Client: What chemical problem does this site on the Salinicola DUF1654 domain-containing protein pose?

Consultant: Its strands expose isoleucine and leucine among polar side chains, beside loops bearing arginine and histidine. A binder has to cover the greasy surface while accommodating its charged and hydrogen-bonding neighbours. All structures and binding outcomes here are computed, not measured.

Client: The target sequence is: MVISFPTPEARLRRRVEKLISVAHANRRHQVTISRGEGEPVNVWERLVEQFDDSDRIHVIHITRHDILLNWCSSTSGLAS

The starting 65-residue minibinder is: PSAEEKRRAMEFIYRENREAYEEMRRRVEARYGPGSKEARERLRRAARRLMRNLMRRLREVMRAP

Modelled complex:
Amino acid sequence: MVISFPTPEARLRRRVEKLISVAHANRRHQVTISRGEGEPVNVWERLVEQFDDSDRIHVIHITRHDILLNWCSSTSGLAS
Amino acid sequence: PSAEEKRRAMEFIYRENREAYEEMRRRVEARYGPGSKEARERLRRAARRLMRNLMRRLREVMRAP
């Protein structure tokens, strides 16, 4: 029998994607996201690094556990 | 977009920036203590990054065809 659980990384990514989707649906271009108590620091940092590598999303670090994501113009163009 | 549409977009961006700054201050002060050296340093750093983001967003609006 194979026991399959979502990894902490998969759970965090799904949560963050949902928060981004909700903000976008409300016509916002940004969202503040906090690391949850059950979300390991290494997993959080790895996800934040992936956003930091993106040219479509800008990351602003607020505290060591809080970030602001901004995707201004992510659907209509990129800054040159 | 028209000049009026650009003006309204910039007003929205300024409002979002102010809201973001207030949220940042609340989180920084809750995490590090109001008035602490750590809170002041963190808030100043975060505010600089937020200002850069604001300028980026405003430039994007001004360049829109």
């Amino acid at each position: 029998m194979v026991i399959s659980f979502p990894t902490p990384e998969a759970r965090l990514r799904r949560r963050v994607e949902k928060l981004i989707s909700v903000a976008h649906a409300n016509r916002r271009h940004q969202v503040t996201i906090s690391r949850g108590e059950g979300e390991p620091v290494n997993v959080w940092e790895r996800l934040v690094e992936q956003f930091d590598d993106s040219d479509r999303i800008h990351v602003i670090h607020i505290t060591r556990h809080d970030i602001l994501l901004n995707w201004c113009s992510s659907t209509s163009g990129l800054a040159s | 977009p028209s000049a009026e549409e650009k003006r309204r977009a910039m007003e929205f961006i300024y409002r979002e920036n102010r809201e973001a700054y207030e949220e940042m201050r609340r989180r920084v002060e809750a995490r590090y203590g109001p008035g602490s050296k750590e809170a002041r340093e963190r808030l100043r750093r975060a505010a600089r990054r937020l200002m850069r983001n604001l300028m980026r967003r405003l430039r994007e609006v001004m360049r829109a065809p």

How do they meet?

Consultant: The binder's first helix pairs Glu16 and Glu19 with target Arg28, pairs Arg27 and Arg31 with target Asp66, and rests Met24 on target Ile62 and Leu68. Its second helix lies over target His58, Ile60 and Asn70. Each design mutates the parent sequence, meaning the best binder so far, and is compared with it.

Client: What does Glu60Met do?

Consultant: Predicted binding is reduced. Glu60, in the second helix, hydrogen-bonds to target Ser73, which methionine is poorly suited to do. The variant has no reliable placement, so its new contacts are unknown.

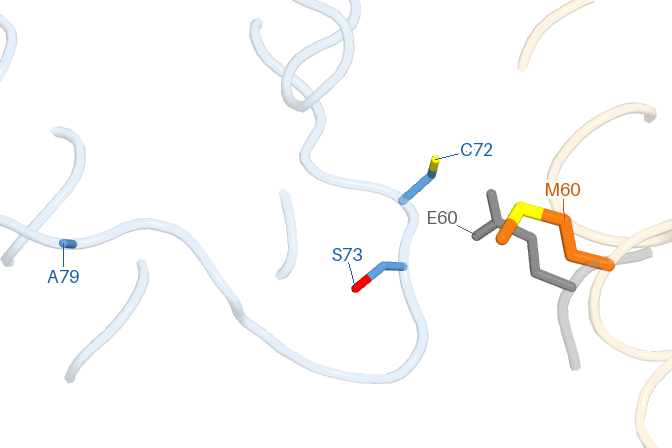
Glu60Met near target Cys72 and Ser73, with the old side chain gray, the new one orange and target residues blue. Dashes in these pictures mark polar contacts in a single prediction; a bond that most other predictions lack is treated as absent in the text.

Client: And Asn53Phe with Glu60Arg?

Consultant: The pair reduces predicted binding. Asn53, also in the second helix, sits against target His58, Ile60 and Asn70. A ring may crowd that spot, while arginine reverses the charge at 60, but no dependable structure separates these effects.

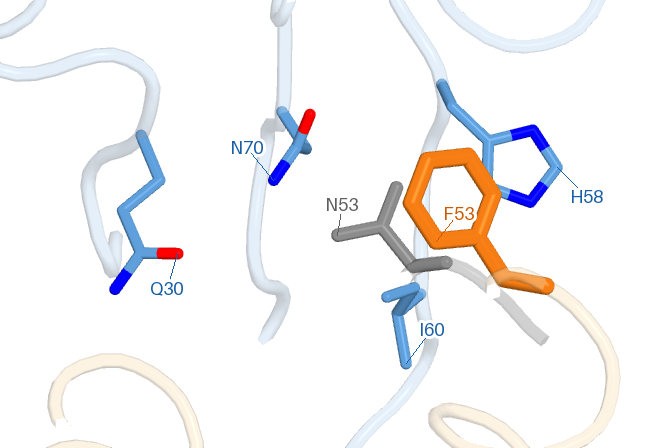
Asn53Phe beside target His58, Ile60 and Asn70.

Client: How about Glu16Asp and Met24Gln?

Consultant: Predicted binding is reduced, and the pose is uncertain. The shorter aspartate may struggle to reach target Arg28, and glutamine brings a polar amide to where methionine covers target Ile62 and Leu68. Either could be responsible.

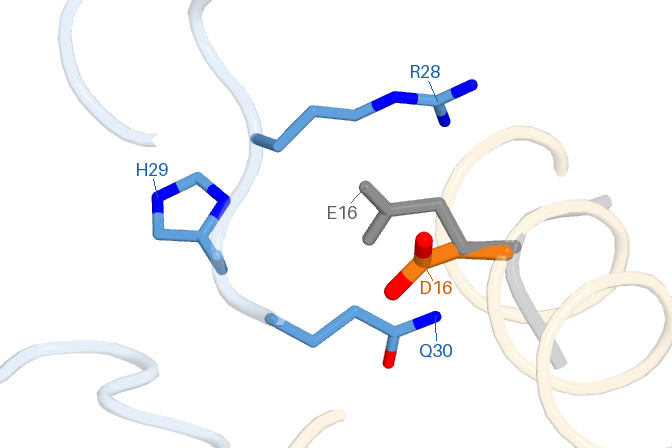
Glu16Asp overlaid on the parent pose, by target Arg28, His29 and Gln30.

Client: What happens with Arg57Val?

Consultant: It reduces predicted binding. Arg57 reaches from the second helix to hydrogen-bond with target Gln30. Short, branched valine probably cannot span that gap, though the variant cannot be placed reliably.

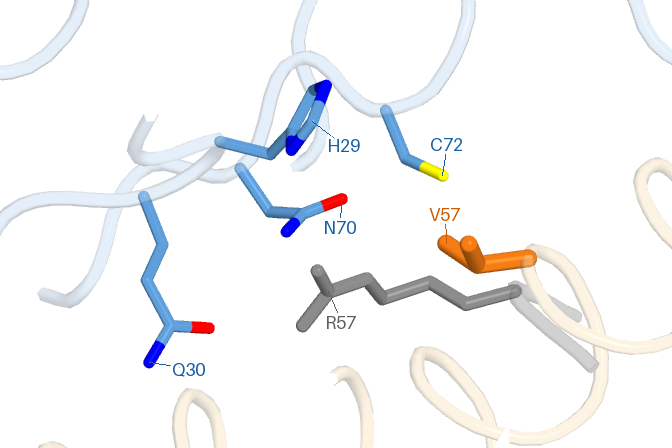
Arg57Val overlaid on the parent pose, by target His29, Gln30 and Cys72.

Client: And Asn53Tyr?

Consultant: Predicted binding is reduced, with no clear docking arrangement. As a lone mutation, it strengthens the suspicion that an aromatic ring fits poorly against target His58, Ile60 and Asn70.

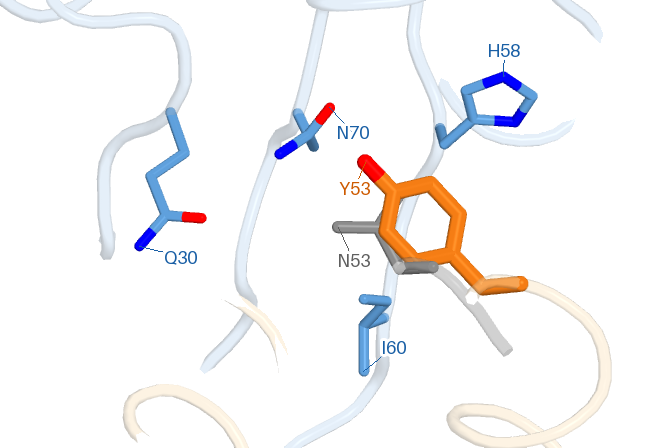
Asn53Tyr beside target His58, Ile60 and Asn70.

Client: What about Glu16Asp with Leu50Met?

Consultant: Together they reduce predicted binding and leave the pose unresolved. Leu50, in the second helix, only grazes target Ile60 and Leu68. Shortening Glu16 could strain its salt bridge to target Arg28, but neither aspartate design isolates that change.

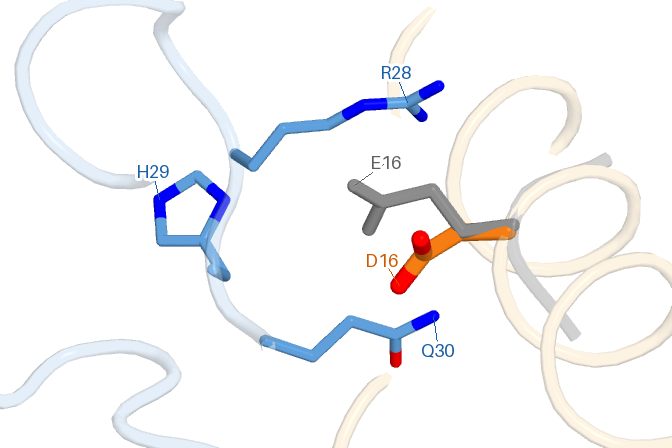
Glu16Asp overlaid on the parent pose, near target Arg28 and Gln30.

Client: How do Arg31Gln and Pro34Ala fare?

Consultant: Predicted binding is improved, and this becomes the parent sequence. Gln31 keeps arginine's contact with target Thr63 but gives up the hydrogen bond to His65 and salt bridge to Asp66. Binder position 34, in a loop, has no steady contact before or after. Elsewhere, Leu50 settles onto target Ile60 as Asn53 eases off it, and Arg57 meets target His29. These contacts do not clearly explain the gain, and neither mutation can take sole credit.

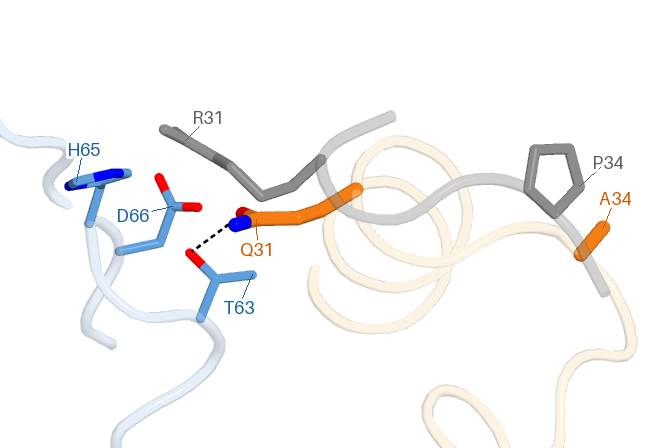
Arg31Gln and Pro34Ala with target Thr63, His65 and Asp66.

Client: What does Arg42Lys do?

Consultant: It reduces predicted binding, leaving no trustworthy pose. Arg42, in the second helix, merely brushes target Ile62 and Thr63, and lysine keeps the charge, so the contacts offer no explanation.

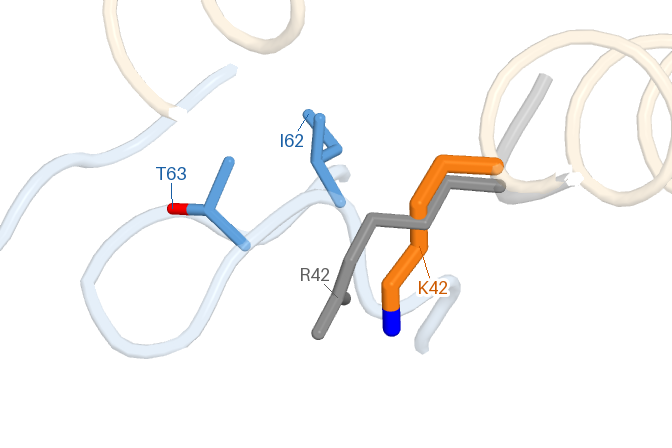
Arg42Lys near target Ile62 and Thr63.

Client: And Phe12Tyr, Glu19Arg and Glu23Asp?

Consultant: Predicted binding is reduced by this first-helix trio. Arginine replaces a salt-bridge partner of target Arg28 with a like charge, a plausible cost. Aspartate shortens the side chain lying on target Thr32, and tyrosine adds a hydroxyl near the target's Arg27 to His29 loop. Their actual contacts are uncertain.

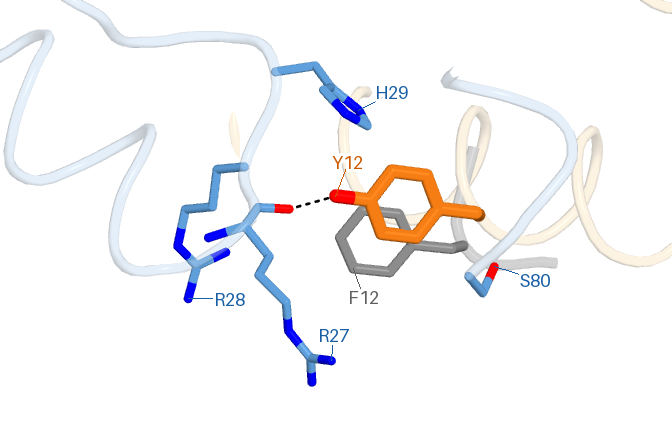
Phe12Tyr beside target Arg27, Arg28 and His29.

Client: What about Glu19Ala, Arg56Gln and Glu60Leu?

Consultant: Predicted binding is greatly reduced, without a settled pose. Alanine cannot keep the salt bridge to target Arg28, and glutamine may miss the hydrogen bond Arg56 makes to target His58. Glu60 only skims target Cys72 and Ser73 in this parent sequence.

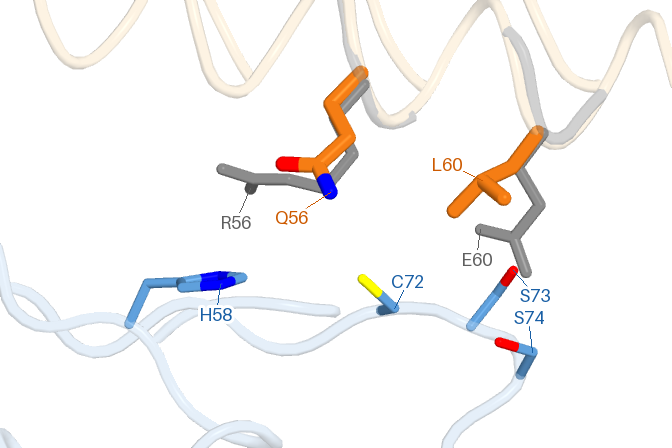
Arg56Gln and Glu60Leu overlaid on the parent pose, by target His58, Cys72 and Ser73.

Client: How does Glu16Gly with Leu50Met do?

Consultant: It sharply reduces predicted binding. Glycine removes the side chain that pairs with target Arg28 and hydrogen-bonds to the target's His29 backbone, and it may loosen the helix. Methionine could also disturb the contact of Leu50 with target Ile60, but no reliable structure confirms either idea.

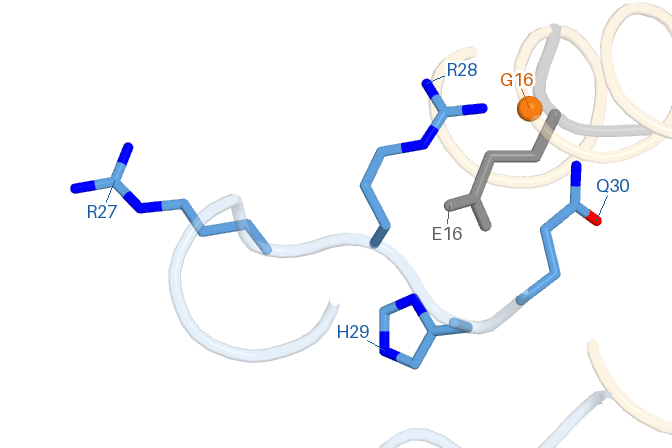
Glu16Gly overlaid on the parent pose, by target Arg28, His29 and Gln30.

Client: And Val28Ala, Arg57Lys and Glu60Gln?

Consultant: Predicted binding is greatly reduced, and placement is unclear. Val28, in the first helix, leans on target Ile62, where alanine offers less nonpolar surface. Lysine may lose arginine's hydrogen bond to target His29, while glutamine removes a peripheral charge.

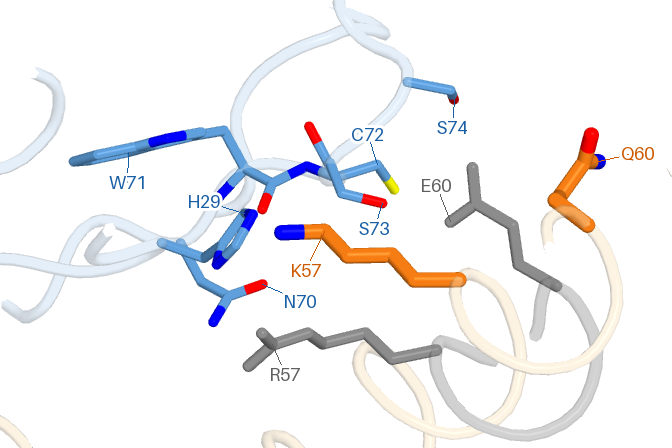
Arg57Lys and Glu60Gln overlaid on the parent pose, by target His29, Cys72 and Ser73.

Client: What comes of Ala20Trp, Tyr32Asn and Asn53Leu?

Consultant: A large reduction in predicted binding, with no dependable pose. Ala20 lies close to target Gln30 and Leu68, where tryptophan may not fit. Asparagine removes the ring resting on target Thr63, and leucine replaces an amide lightly touching target His58, Ile60 and Asn70. Their effects cannot be separated.

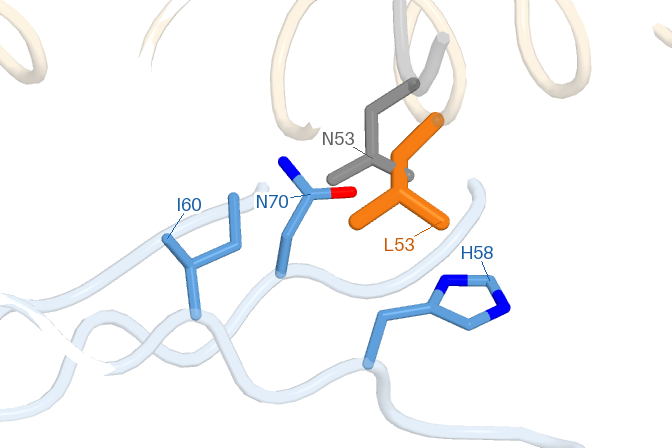
Asn53Leu overlaid on the parent pose, by target His58, Ile60 and Asn70.

Client: How about Phe12His, Glu16Ala and Glu60His?

Consultant: They strongly reduce predicted binding, and the new contacts are unknown. Phe12 and Glu60 make only glancing contact, so the likeliest cost is losing the Glu16 carboxylate that engages target Arg28 and His29.

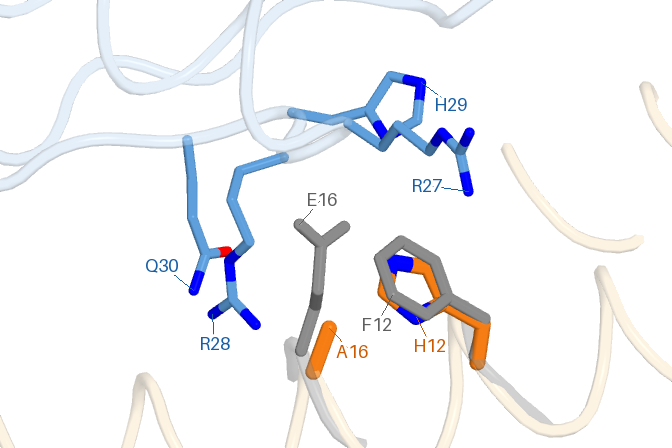
Glu16Ala and Phe12His overlaid on the parent pose, by target Arg27, Arg28 and His29.

Client: And Glu23Ala?

Consultant: Predicted binding is greatly reduced, and the binder has no clear placement. Glu23 lies against target Thr32, which alanine probably cannot reach, though that contact hardly explains so large a loss.

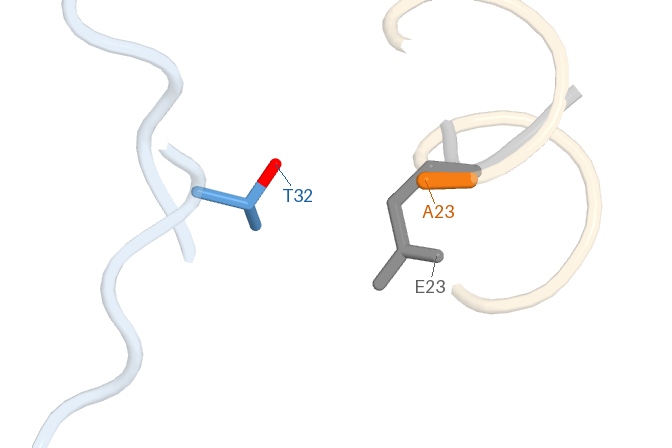
Glu23Ala overlaid on the parent pose, by target Thr32.

Client: What does Val28Leu do?

Consultant: It improves predicted binding and joins the parent sequence. Both side chains touch target Ile62, but leucine is larger and better suited to a helix, either of which may help. The gain comes despite binder Tyr32 losing its contact with target Thr63.

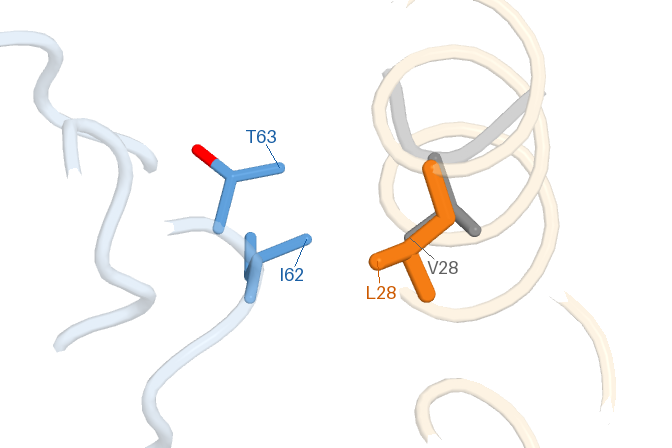
Val28Leu beside target Ile62 and Thr63.

Client: And Arg15Glu, Asn53Leu and Arg57Met?

Consultant: Predicted binding is greatly improved, and all three are kept. Arg15, in the first helix, puts a positive charge near target Arg28. Glutamate makes no steady contact but presumably relieves that repulsion. Where Asn53 rests on target Asn70, Leu53 also covers His58 and Ile60. Met57 gives up a hydrogen bond to target His29 but lies against both His29 and Cys72, and binder Ile13 now meets that histidine too.

No mutation is isolated here. Leu53 also appears in the unfavorable design with Trp20 and Asn32, so its companions evidently matter.

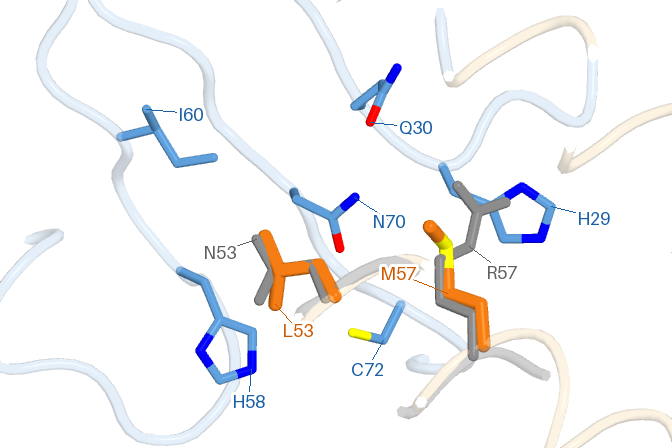
Arg57Met and Asn53Leu with target His29, His58, Ile60, Asn70 and Cys72.

Client: Which design is best overall?

Consultant: The one carrying Arg15Glu, Val28Leu, Arg31Gln, Pro34Ala, Asn53Leu and Arg57Met. Its predicted binding is greatly improved over the start, and its interface is confidently modelled.

Its sequence is: PSAEEKRRAMEFIYEENREAYEEMRRRLEAQYGAGSKEARERLRRAARRLMRLLMRMLREVMRAP

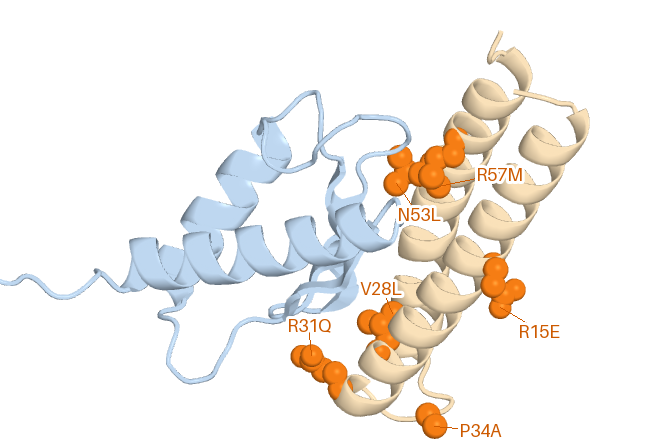
The final complex, target pale blue and binder pale orange, with side chains that differ from the start as orange spheres.

Client: So what does this target want from a binder?

Consultant: The predictions favor polar anchors on the first helix: Glu16 and Glu19 for target Arg28, Glu23 for target Thr32, and Arg27 for target Ser34 and Asp66. Alongside them they favor nonpolar side chains: Met24 and Leu28 on target Ile62, Leu50 and Leu53 on target Ile60, and Phe12, Ile13 and Met57 around target His29. Binder Arg56 adds a hydrogen bond to target His58.

They disfavor shortening the binder's Glu16 or Glu23, positive charge near target Arg28, aromatic rings at binder position 53 and valine at 57. Lone mutations support the preferences for Glu23, Leu28, Arg42 and Glu60 and the warnings against Tyr53 and Val57. The rest is inferred from combined mutations and modelled contacts.